The target was flagellar protein FliT from Rhodovibrio.

Target sequence, whose residues carry no prefix: MTASSTDSAIDTRLDDLLAEARGIENALAAGHEQDATELETGIQNICTDIAALPRESARTYLPRLQDLTDALDRISGTMRGRLDGLSAELKQHGARKTAVRAYGKAGSTSSTPTGRR

Starting antibody Fv, numbered sequentially along its heavy (H:) and light (L:) chains: VH: EVQLVESGGDLVKPGGSLKLSCAASGFLVSRRSMSWVRQTPDKRLEWVATIDPESGDTYYPDTVKGRFTISRDNAKNTLYLQMSSLKSEDTAMYYCTRNIGIQIGPVYTIQYWGQGTSVTVSS VL: NIMMTQSPSSLAVSAGEKVTMNCKSSQSLLNEELDINELAWYQQKPGQSPKLLIYWAEFRYSGVPDRFTGSGSGTDFTLTISSVQTEDLAVYYCHQSLEPGSQTFGGGTKLEIK

Co-folded model of the target and the binder:
């Protein structure tokens, strides 16, 4: 059962990703550190698989995919806010060099500078 | 929680310039398509600018093209609308908006609206 | 430059009544790549910013009550409120966003409660 089995697997994968995202959001709200790398990879993979489906089948998953996108946005925004807060605290104590290395400033410097494209 | 807070609206004379700001929180402005939409005194809604997340491409209707520029500052997580050569027809409440996102294609349905900032162009 | 026409421009009903309002576009709003109609409905209560009710013609946004239903395709779209509540007093706008460079709103339908 290729089409029917594929749809069933995608339903389960979407529900699992939504539950994972909710768990990360709850942990962030409780002040715990989180890593969203596996969630982002899972979303990328399921988007690829949904894009390969016939359009009428793919269409049925779009609302949940939109919910996942919203959750990832909230997670990213929360993590960014925590990094900005830590940067402000470290500037007060004059330890910017260490914080920049610890919080992935290397990742920022490896990408295109922010601003207009 | 997603928040969009506009500022910079003012009373200006025709021909003047004004820069609107939209401070965003709860998401990264670099990751989602965002727009400015205005509501004129007769309560009509008009789209005035959009910026795409990946390409950074910008779009404008003919009514403002060449006079308005949408931009963003990813470090400040802030969206801008630079307005110049202002006309009385530009009088409106200006809303910062964020569009719905899905990973498999661009869509431009508005999901979140700010509270608006008021611009009056009058002699 | 897709024209959007909303009707009626205003209406008044008693609480509990069914309300239907319409939005017509001058061109099809079907995004063939995603198989969705790029038509949204927004609600603007007095003194407030607009809020998303319905996206892609038929999908109810999170937190929107079940009494709100979107339907239609192509060029003809309908927003239905099955049993109007007093808090539904608002102006309702449709919005087409088929192309990023050519987005338009309908003129709005003002709903009043008798």
């Amino acid at each position: 059962m290729t089409a029917s089995s594929t749809d069933s697997a995608i339903d389960t994968r979407l529900d699992d990703l939504l539950a994972e995202a909710r768990g990360i959001e709850n942990a962030l709200a409780a002040g715990h550190e989180q890593d969203a790398t596996e969630l982002e990879t899972g979303i990328q993979n399921i988007c690829t698989d949904i894009a390969a489906l016939p359009r009428e089948s793919a269409r049925t998953y779009l609302p949940r995919l939109q919910d996942l996108t919203d959750a990832l946005d909230r997670i990213s925004g929360t993590m960014r806010g925590r990094l900005d807060g830590l940067s402000a605290e470290l500037k007060q104590h004059g330890a910017r060099k260490t914080a920049v290395r610890a919080y992935g400033k290397a990742g920022s410097t490896s990408s295109t500078p922010t601003g207009r494209r | 929680e997603v928040q969009l807070v506009e500022s910079g609206g003012d009373l200006v004379k025709p021909g003047g310039s004004l820069k609107l700001s939209c401070a965003a929180s709860g998401f990264l402005v670099s990751r989602r398509s965002m727009s400015w939409v205005r509501q004129t005194p007769d309560k009509r809604l008009e789209w005035v600018a959009t910026i795409d997340p990946e390409s950074g491409d910008t779009y404008y209707p003919d009514t403002v093209k060449g006079r308005f520029t949408i931009s963003r500052d990813n470090a400040k997580n802030t969206l801008y609308l630079q307005m110049s050569s202002l006309k009385s027809e530009d009088t409106a409440m200006y809303y910062c908006t964020r569009n719905i996102g899905i990973q498999i294609g661009p869509v431009y349905t508005i999901q979140y609206w700010g509270q608006g900032t008021s611009v009056t162009v009058s002699s | 430059n897709i024209m959007m026409t909303q009707s009626p421009s205003s209406l008044a009903v008693s609480a509990g009544e069914k309300v239907t309002m319409n939005c017509k576009s001058s061109q099809s709003l079907l995004n063939e790549e995603l198989d969705i109609n790029e038509l949204a409905w927004y609600q603007q209560k007095p003194g407030q910013s607009p809020k998303l009710l319905i996206y892609w013609a038929e999908f109810r946004y999170s937190g929107v009550p079940d009494r709100f239903t979107g339907s239609g395709s192509g060029t003809d779209f309908t927003l239905t409120i099955s049993s109007v509540q007093t808090e539904d007093l608002a102006v309702y706008y449709c919005h087409q966003s088929l192309e990023p460079g050519s987005q338009t709103f309908g003129g709005g339908t003002k709903l009043e409660i008798k």

All structures and binding effects described here came from computation rather than measurement.

The first candidate, H:G105A in CDR-H3, ranked better and became the parent sequence. Neither glycine nor alanine kept a steady contact with FliT, but elsewhere H:Arg32 gained a salt bridge to Asp70 and H:Gln103 settled against Thr69. Alanine allows fewer backbone conformations than glycine, so it may have helped by steadying the loop.

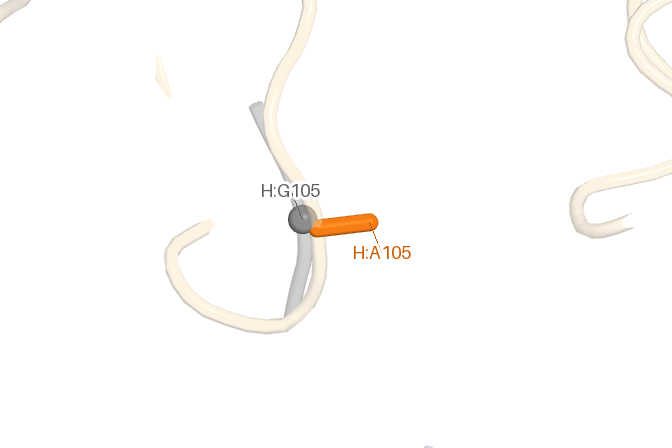
H:G105A, with no target residue near enough to draw; close-ups show old side chains in gray, new ones in orange and target residues in blue. Only one of the repeated predictions is pictured each time, with dashes for its possible hydrogen bonds; some don't hold up in repeat predictions, and the text doesn't count them.

The framework replacement L:Y55W ranked far worse. The tyrosine had only grazed Pro63 and Gln66, and with tryptophan the complex could not be modelled reliably. The larger ring may have lacked room beside the target helix.

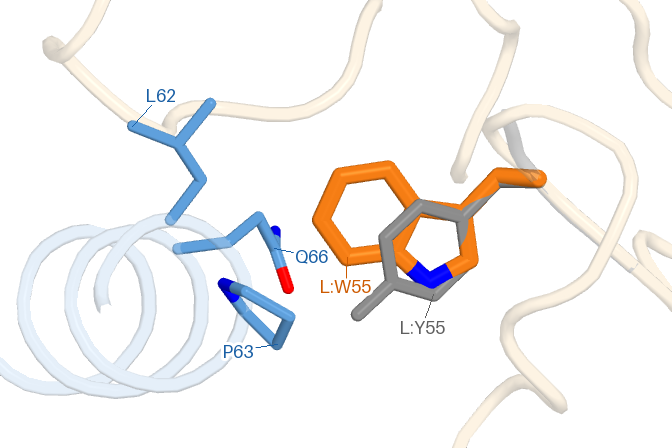
L:Y55W laid onto the parent's pose, with target Leu62, Pro63 and Gln66.

Combining H:P53N, H:G56D, H:G101N and L:L30F left the ranking about the same, and none was kept. Only H:Asn101 made a steady contact, resting against Thr69 where glycine had brushed Leu65, Gln66 and Thr69. The pose shifted, H:Ile102 reached Leu62, and H:Arg32 lost its salt bridge to Asp70. Gains and losses may have cancelled.

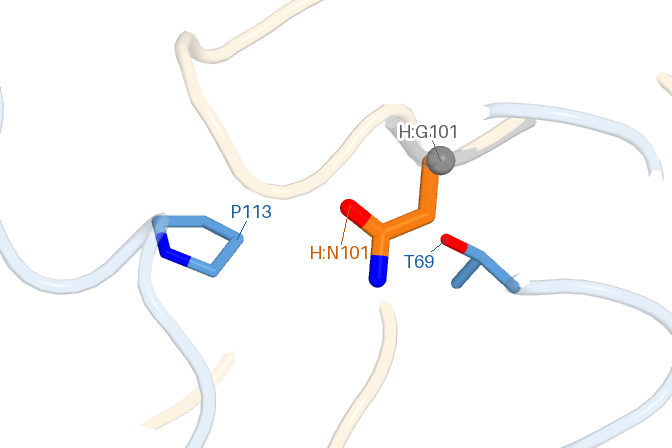
H:G101N with target Thr69 and Pro113.

A candidate carrying H:F27I, H:R32E, H:Q111N and L:F59L was predicted to bind far worse and yielded no trustworthy pose. In the parent sequence, H:Phe27 lay against Asp73, H:Arg32 formed salt bridges with Asp70 and Asp73, H:Gln111 hydrogen-bonded to Asp70, and L:Phe59 covered Pro63. A glutamate facing those aspartates would be expected to repel them, but the loss could not be assigned to any one replacement.

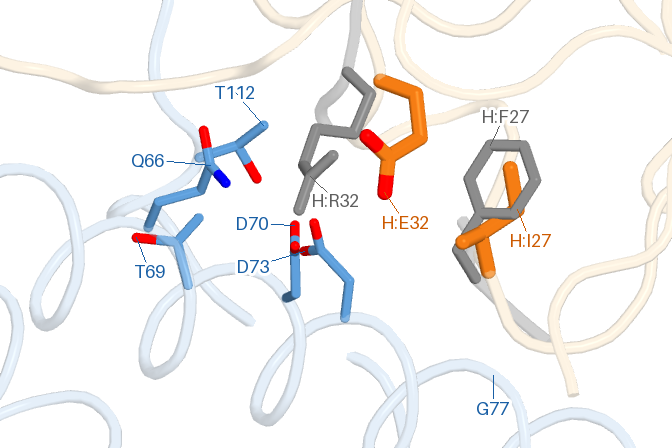
H:R32E and H:F27I, with target residues including Gln66, Thr69, Asp70 and Asp73.

Together, H:G101N, H:Q103K, L:E33R and L:D35Y gave a predicted gain, and all were carried forward. In CDR-H3, H:Asn101 again met Thr69, while H:Lys103 added Ile43 and Cys47 to the Thr69 contact that glutamine had made. Nearby, H:Ile102 picked up Leu62. In CDR-L1, L:Tyr35 gave up the aspartate's salt bridge to Arg59 but kept the backbone hydrogen bond and spread across Arg55, Glu56 and Arg59. L:Arg33, like the glutamate before it, only skimmed Arg55. Broader packing plausibly outweighed the lost charge pair, although the credit belonged to the group.

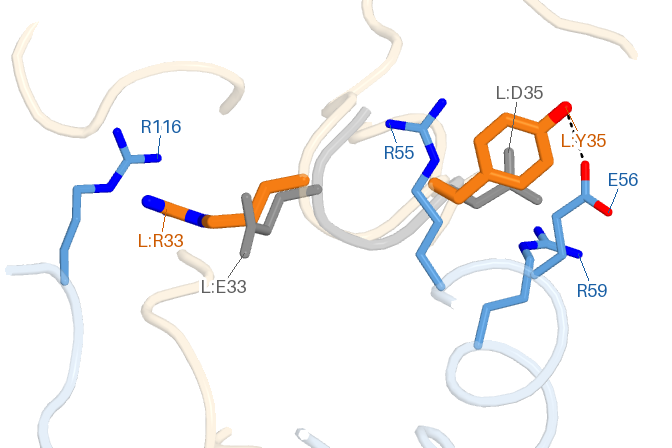
L:D35Y and L:E33R with target Arg55, Glu56, Arg59 and Arg116.

On its own, L:F59L in CDR-L2 was predicted to destabilize the complex severely. The phenylalanine had rested on Pro63, and with leucine no dependable pose emerged. Aromatic faces stack well against proline rings, an interaction that branched leucine probably could not reproduce. This replacement might also have been enough to sink the earlier combination that contained it.

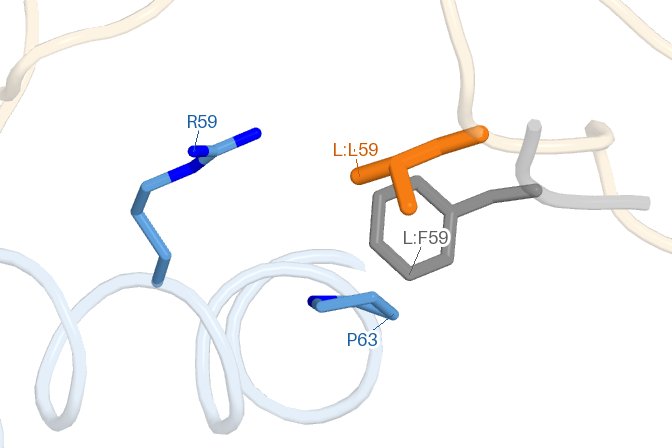
L:F59L with target Arg59 and Pro63.

A large predicted loss followed L:L34Y in CDR-L1. Leucine had lightly touched Arg55, Arg59 and Leu62, whereas tyrosine retained only the faint Arg55 contact. Its neighbor L:Tyr35 also stopped packing against Arg59, suggesting that the bulkier residue disturbed how the loop was seated.

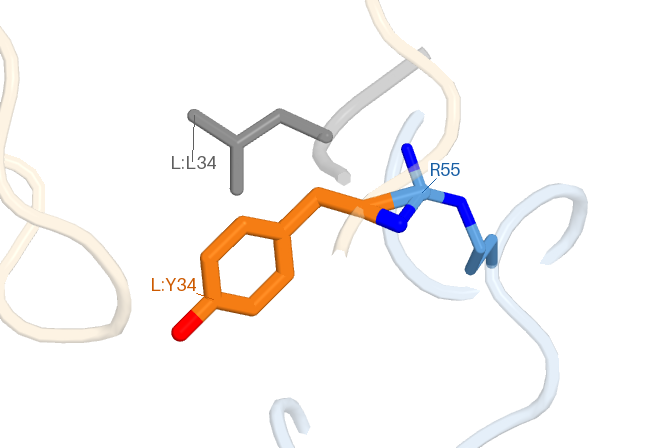
L:L34Y with target Arg55.

The candidate with H:N101H ranked worse. Histidine kept the packing against Thr69 and added a backbone hydrogen bond to it, and H:Arg98 gained a salt bridge to Asp73. However, the pose moved, separating H:Arg32 from Asp70 and H:Lys103 from Thr69. Accommodating the ring apparently cost the surrounding interface more than the new bonds returned.

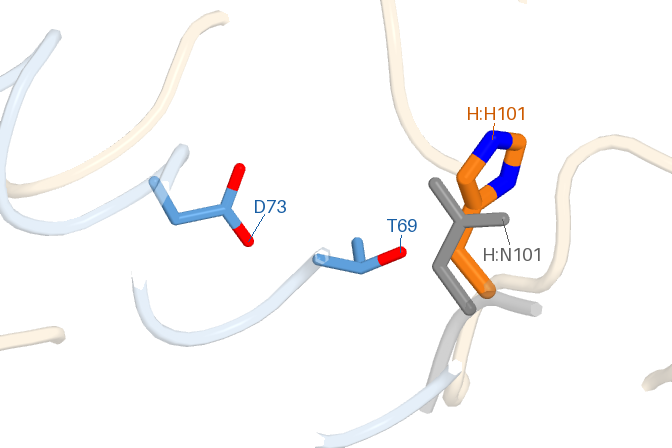
H:N101H with target Thr69 and Asp73.

With H:R31W, H:E54T, H:I102W and H:K103W, the design ranked far worse and its placement on FliT became uncertain. H:Arg31 had formed salt bridges with Glu40 and Asp73, H:Ile102 had contacted Leu62 and Gln66, and H:Lys103 had lain along Ile43, Cys47 and Thr69. H:Glu54 had no steady partner. Lost positive charge and crowding by adjacent tryptophans were both plausible causes, and this candidate could not separate them.

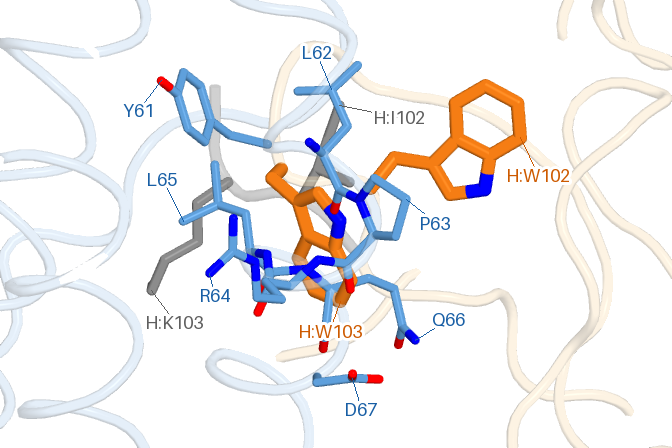
H:K103W and H:I102W laid onto the parent's pose, with target residues including Leu62, Pro63, Leu65 and Gln66.

In CDR-H1, H:L28Y was predicted to bind worse. Leucine had fitted against Ser76, Gly77 and Arg80, but tyrosine reached only Arg80. A rigid ring may have adapted poorly to this stretch of helix.

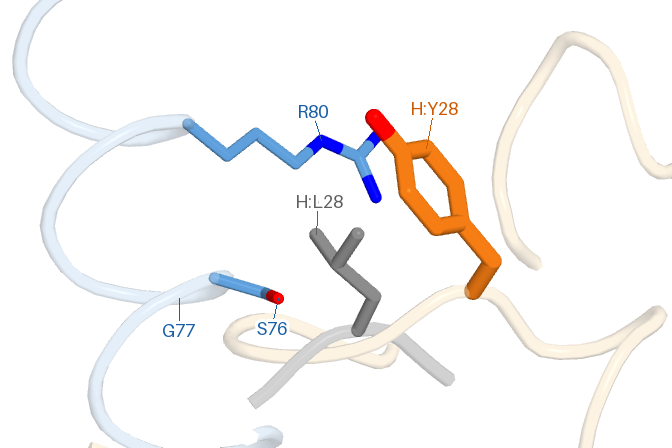
H:L28Y with target Ser76, Gly77 and Arg80.

At the same position, H:L28R ranked about level with the parent sequence, which kept its leucine. Arginine also contacted only Arg80, even bringing like charges close together, and the pose shifted. Losing Ser76 and Gly77 therefore could not by itself explain the tyrosine result. A flexible chain was perhaps easier to accommodate than a ring.

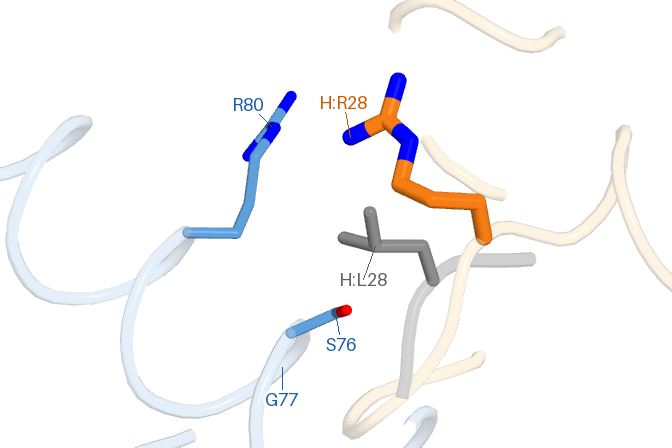
H:L28R with target Ser76, Gly77 and Arg80.

The CDR-H3 replacement H:P106Q brought a predicted loss. Neither residue engaged FliT steadily, and H:Arg98 actually gained a salt bridge to Asp73, so the contacts did not explain the outcome. Proline restricts the backbone and may have held the loop in a useful shape.

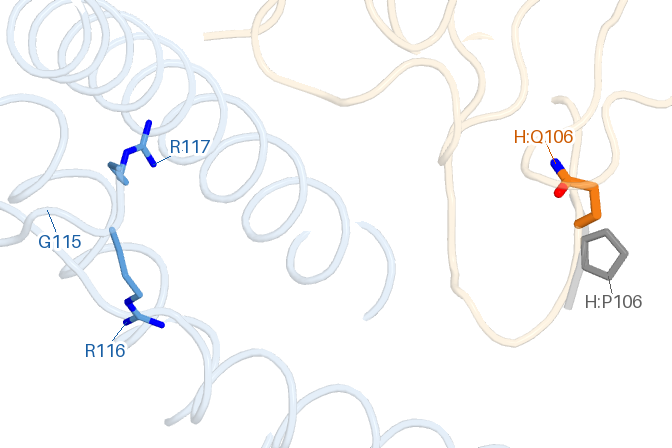
H:P106Q with target Gly115, Arg116 and Arg117.

H:K103R was predicted to stabilize the complex and entered the parent sequence. Arginine lay against Ile43, Cys47 and Thr69, just as lysine had. Both offer a long nonpolar stem with a positive tip, and arginine's broader, flatter end may have covered the patch more closely, although no new partner appeared.

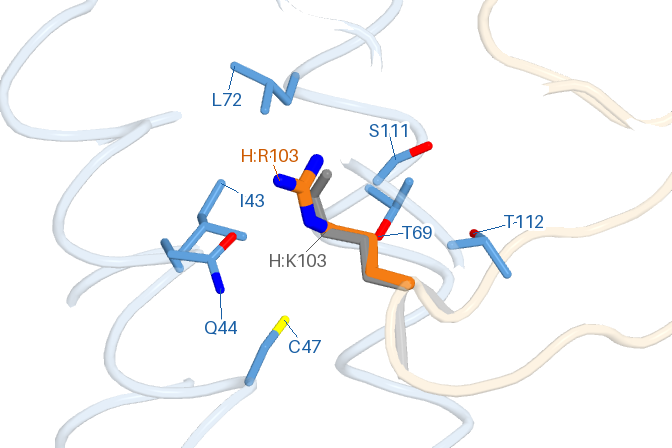
H:K103R with target residues including Ile43, Gln44, Cys47, Thr69 and Leu72.

Also in CDR-H3, H:I100L ranked better and was retained. Both isomers sat against Gln66, and the gain came despite H:Gln111 losing a hydrogen bond to that residue. Leucine branches farther from the backbone than isoleucine, which may have eased the fit, but the contacts offered no clear reason.

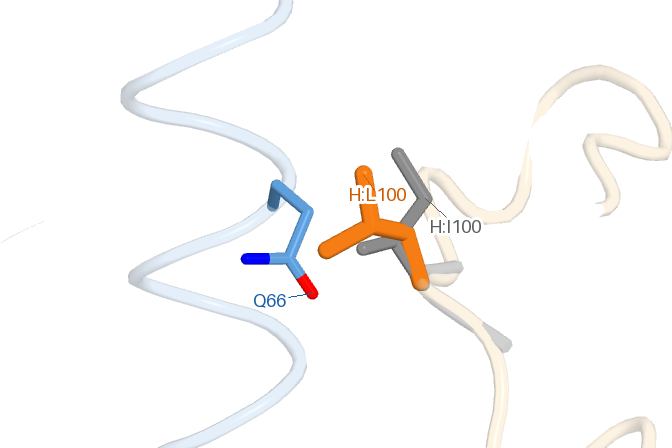
H:I100L with target Gln66.

Tried alone, L:L30F made no appreciable difference to predicted binding and was left out. Neither side chain at this CDR-L1 position held on to FliT. Nearby L:Glu32 lost a salt bridge to Arg55, which suggested that this charge pair was dispensable.

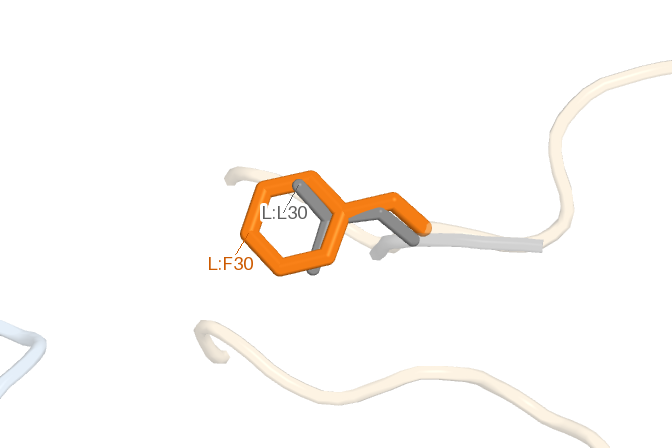
L:L30F, with no target residue near enough to draw.

The candidate bearing H:S55T in CDR-H2 ranked worse. Neither serine nor threonine had a lasting contact with the target, so the interface did not account for the loss. The added methyl group may have strained the loop locally.

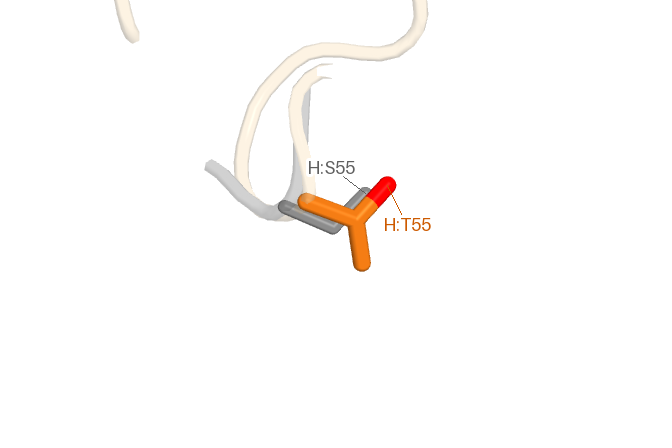
H:S55T, with no target residue within drawing range.

For H:I110P in CDR-H3, the ranking was essentially unchanged, and the parent sequence stood. Neither residue made steady contact with FliT, and the backbone here seemed to tolerate proline without benefiting from it.

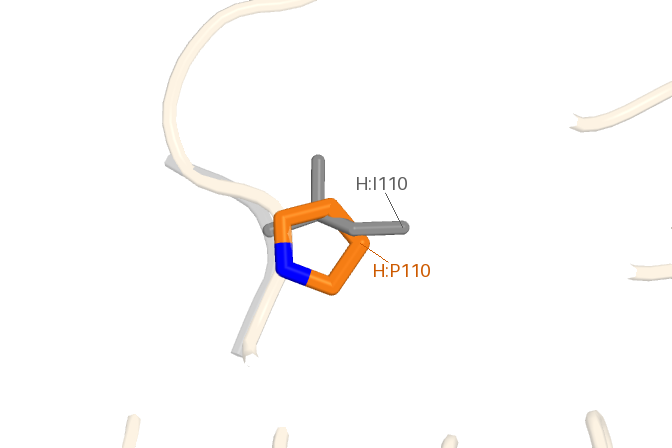
H:I110P with the old binder laid onto the new pose and no target residue close enough to draw.

The best design carried H:I100L, H:G101N, H:Q103R, H:G105A, L:E33R and L:D35Y. It ranked far better than the starting antibody, and its interface was predicted with confidence.

Final sequence: VH: EVQLVESGGDLVKPGGSLKLSCAASGFLVSRRSMSWVRQTPDKRLEWVATIDPESGDTYYPDTVKGRFTISRDNAKNTLYLQMSSLKSEDTAMYYCTRNLNIRIAPVYTIQYWGQGTSVTVSS VL: NIMMTQSPSSLAVSAGEKVTMNCKSSQSLLNERLYINELAWYQQKPGQSPKLLIYWAEFRYSGVPDRFTGSGSGTDFTLTISSVQTEDLAVYYCHQSLEPGSQTFGGGTKLEIK

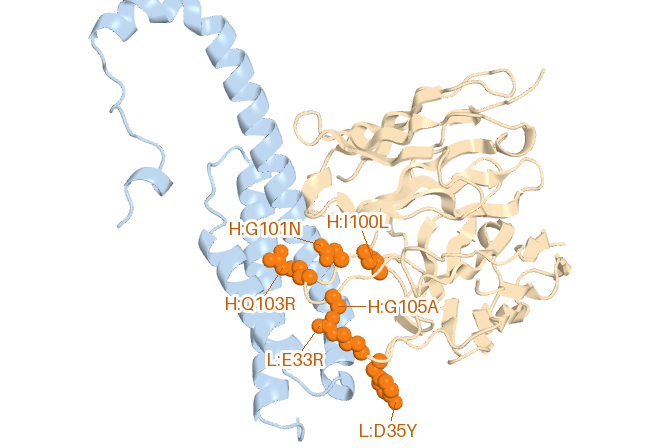
The whole final complex, with the target in pale blue, the binder in pale orange and side chains that differ from the start as orange spheres.

Against FliT's helical face, the predictions favored a CDR-H3 that packed closely through aliphatic side chains: H:Leu100 against Gln66, H:Ile102 against Leu62 and Gln66, and H:Ile104 against Cys47, Ala51 and Leu65. Long, flexible H:Arg103 suited the patch formed by Ile43, Cys47 and Thr69, while compact H:Asn101 served better than histidine beside Thr69. Behind these contacts, H:Ala105 and H:Pro106 were preferred, probably for the shape they gave the loop.

The favored model met the acidic pair Asp70 and Asp73 with positive charge, H:Arg32 bridging both and H:Arg98 reaching Asp70, which also accepted a hydrogen bond from H:Gln111. At Arg80 it used H:Leu28 and backbone hydrogen bonds from framework H:Asn74 and H:Ala75. The light chain supplied aromatic surfaces, with L:Phe59 on Pro63, L:Trp56 on Leu62 and Pro63, and L:Tyr35 across Arg55, Glu56 and Arg59, alongside a salt bridge from L:Glu58 to Arg59. Of these, L:Phe59 had the clearest individual support.

The predictions argued against exchanging that phenylalanine for leucine, against added bulk at L:Leu34 or L:Tyr55, and against tyrosine at H:Leu28 or threonine at H:Ser55. Combinations that reversed the charge of H:Arg32 or loaded CDR-H3 with tryptophan also fared badly, though neither change was isolated. Overall, the computed rankings favored close fit and well-supported loops, and an extra hydrogen bond or salt bridge did not reliably improve them.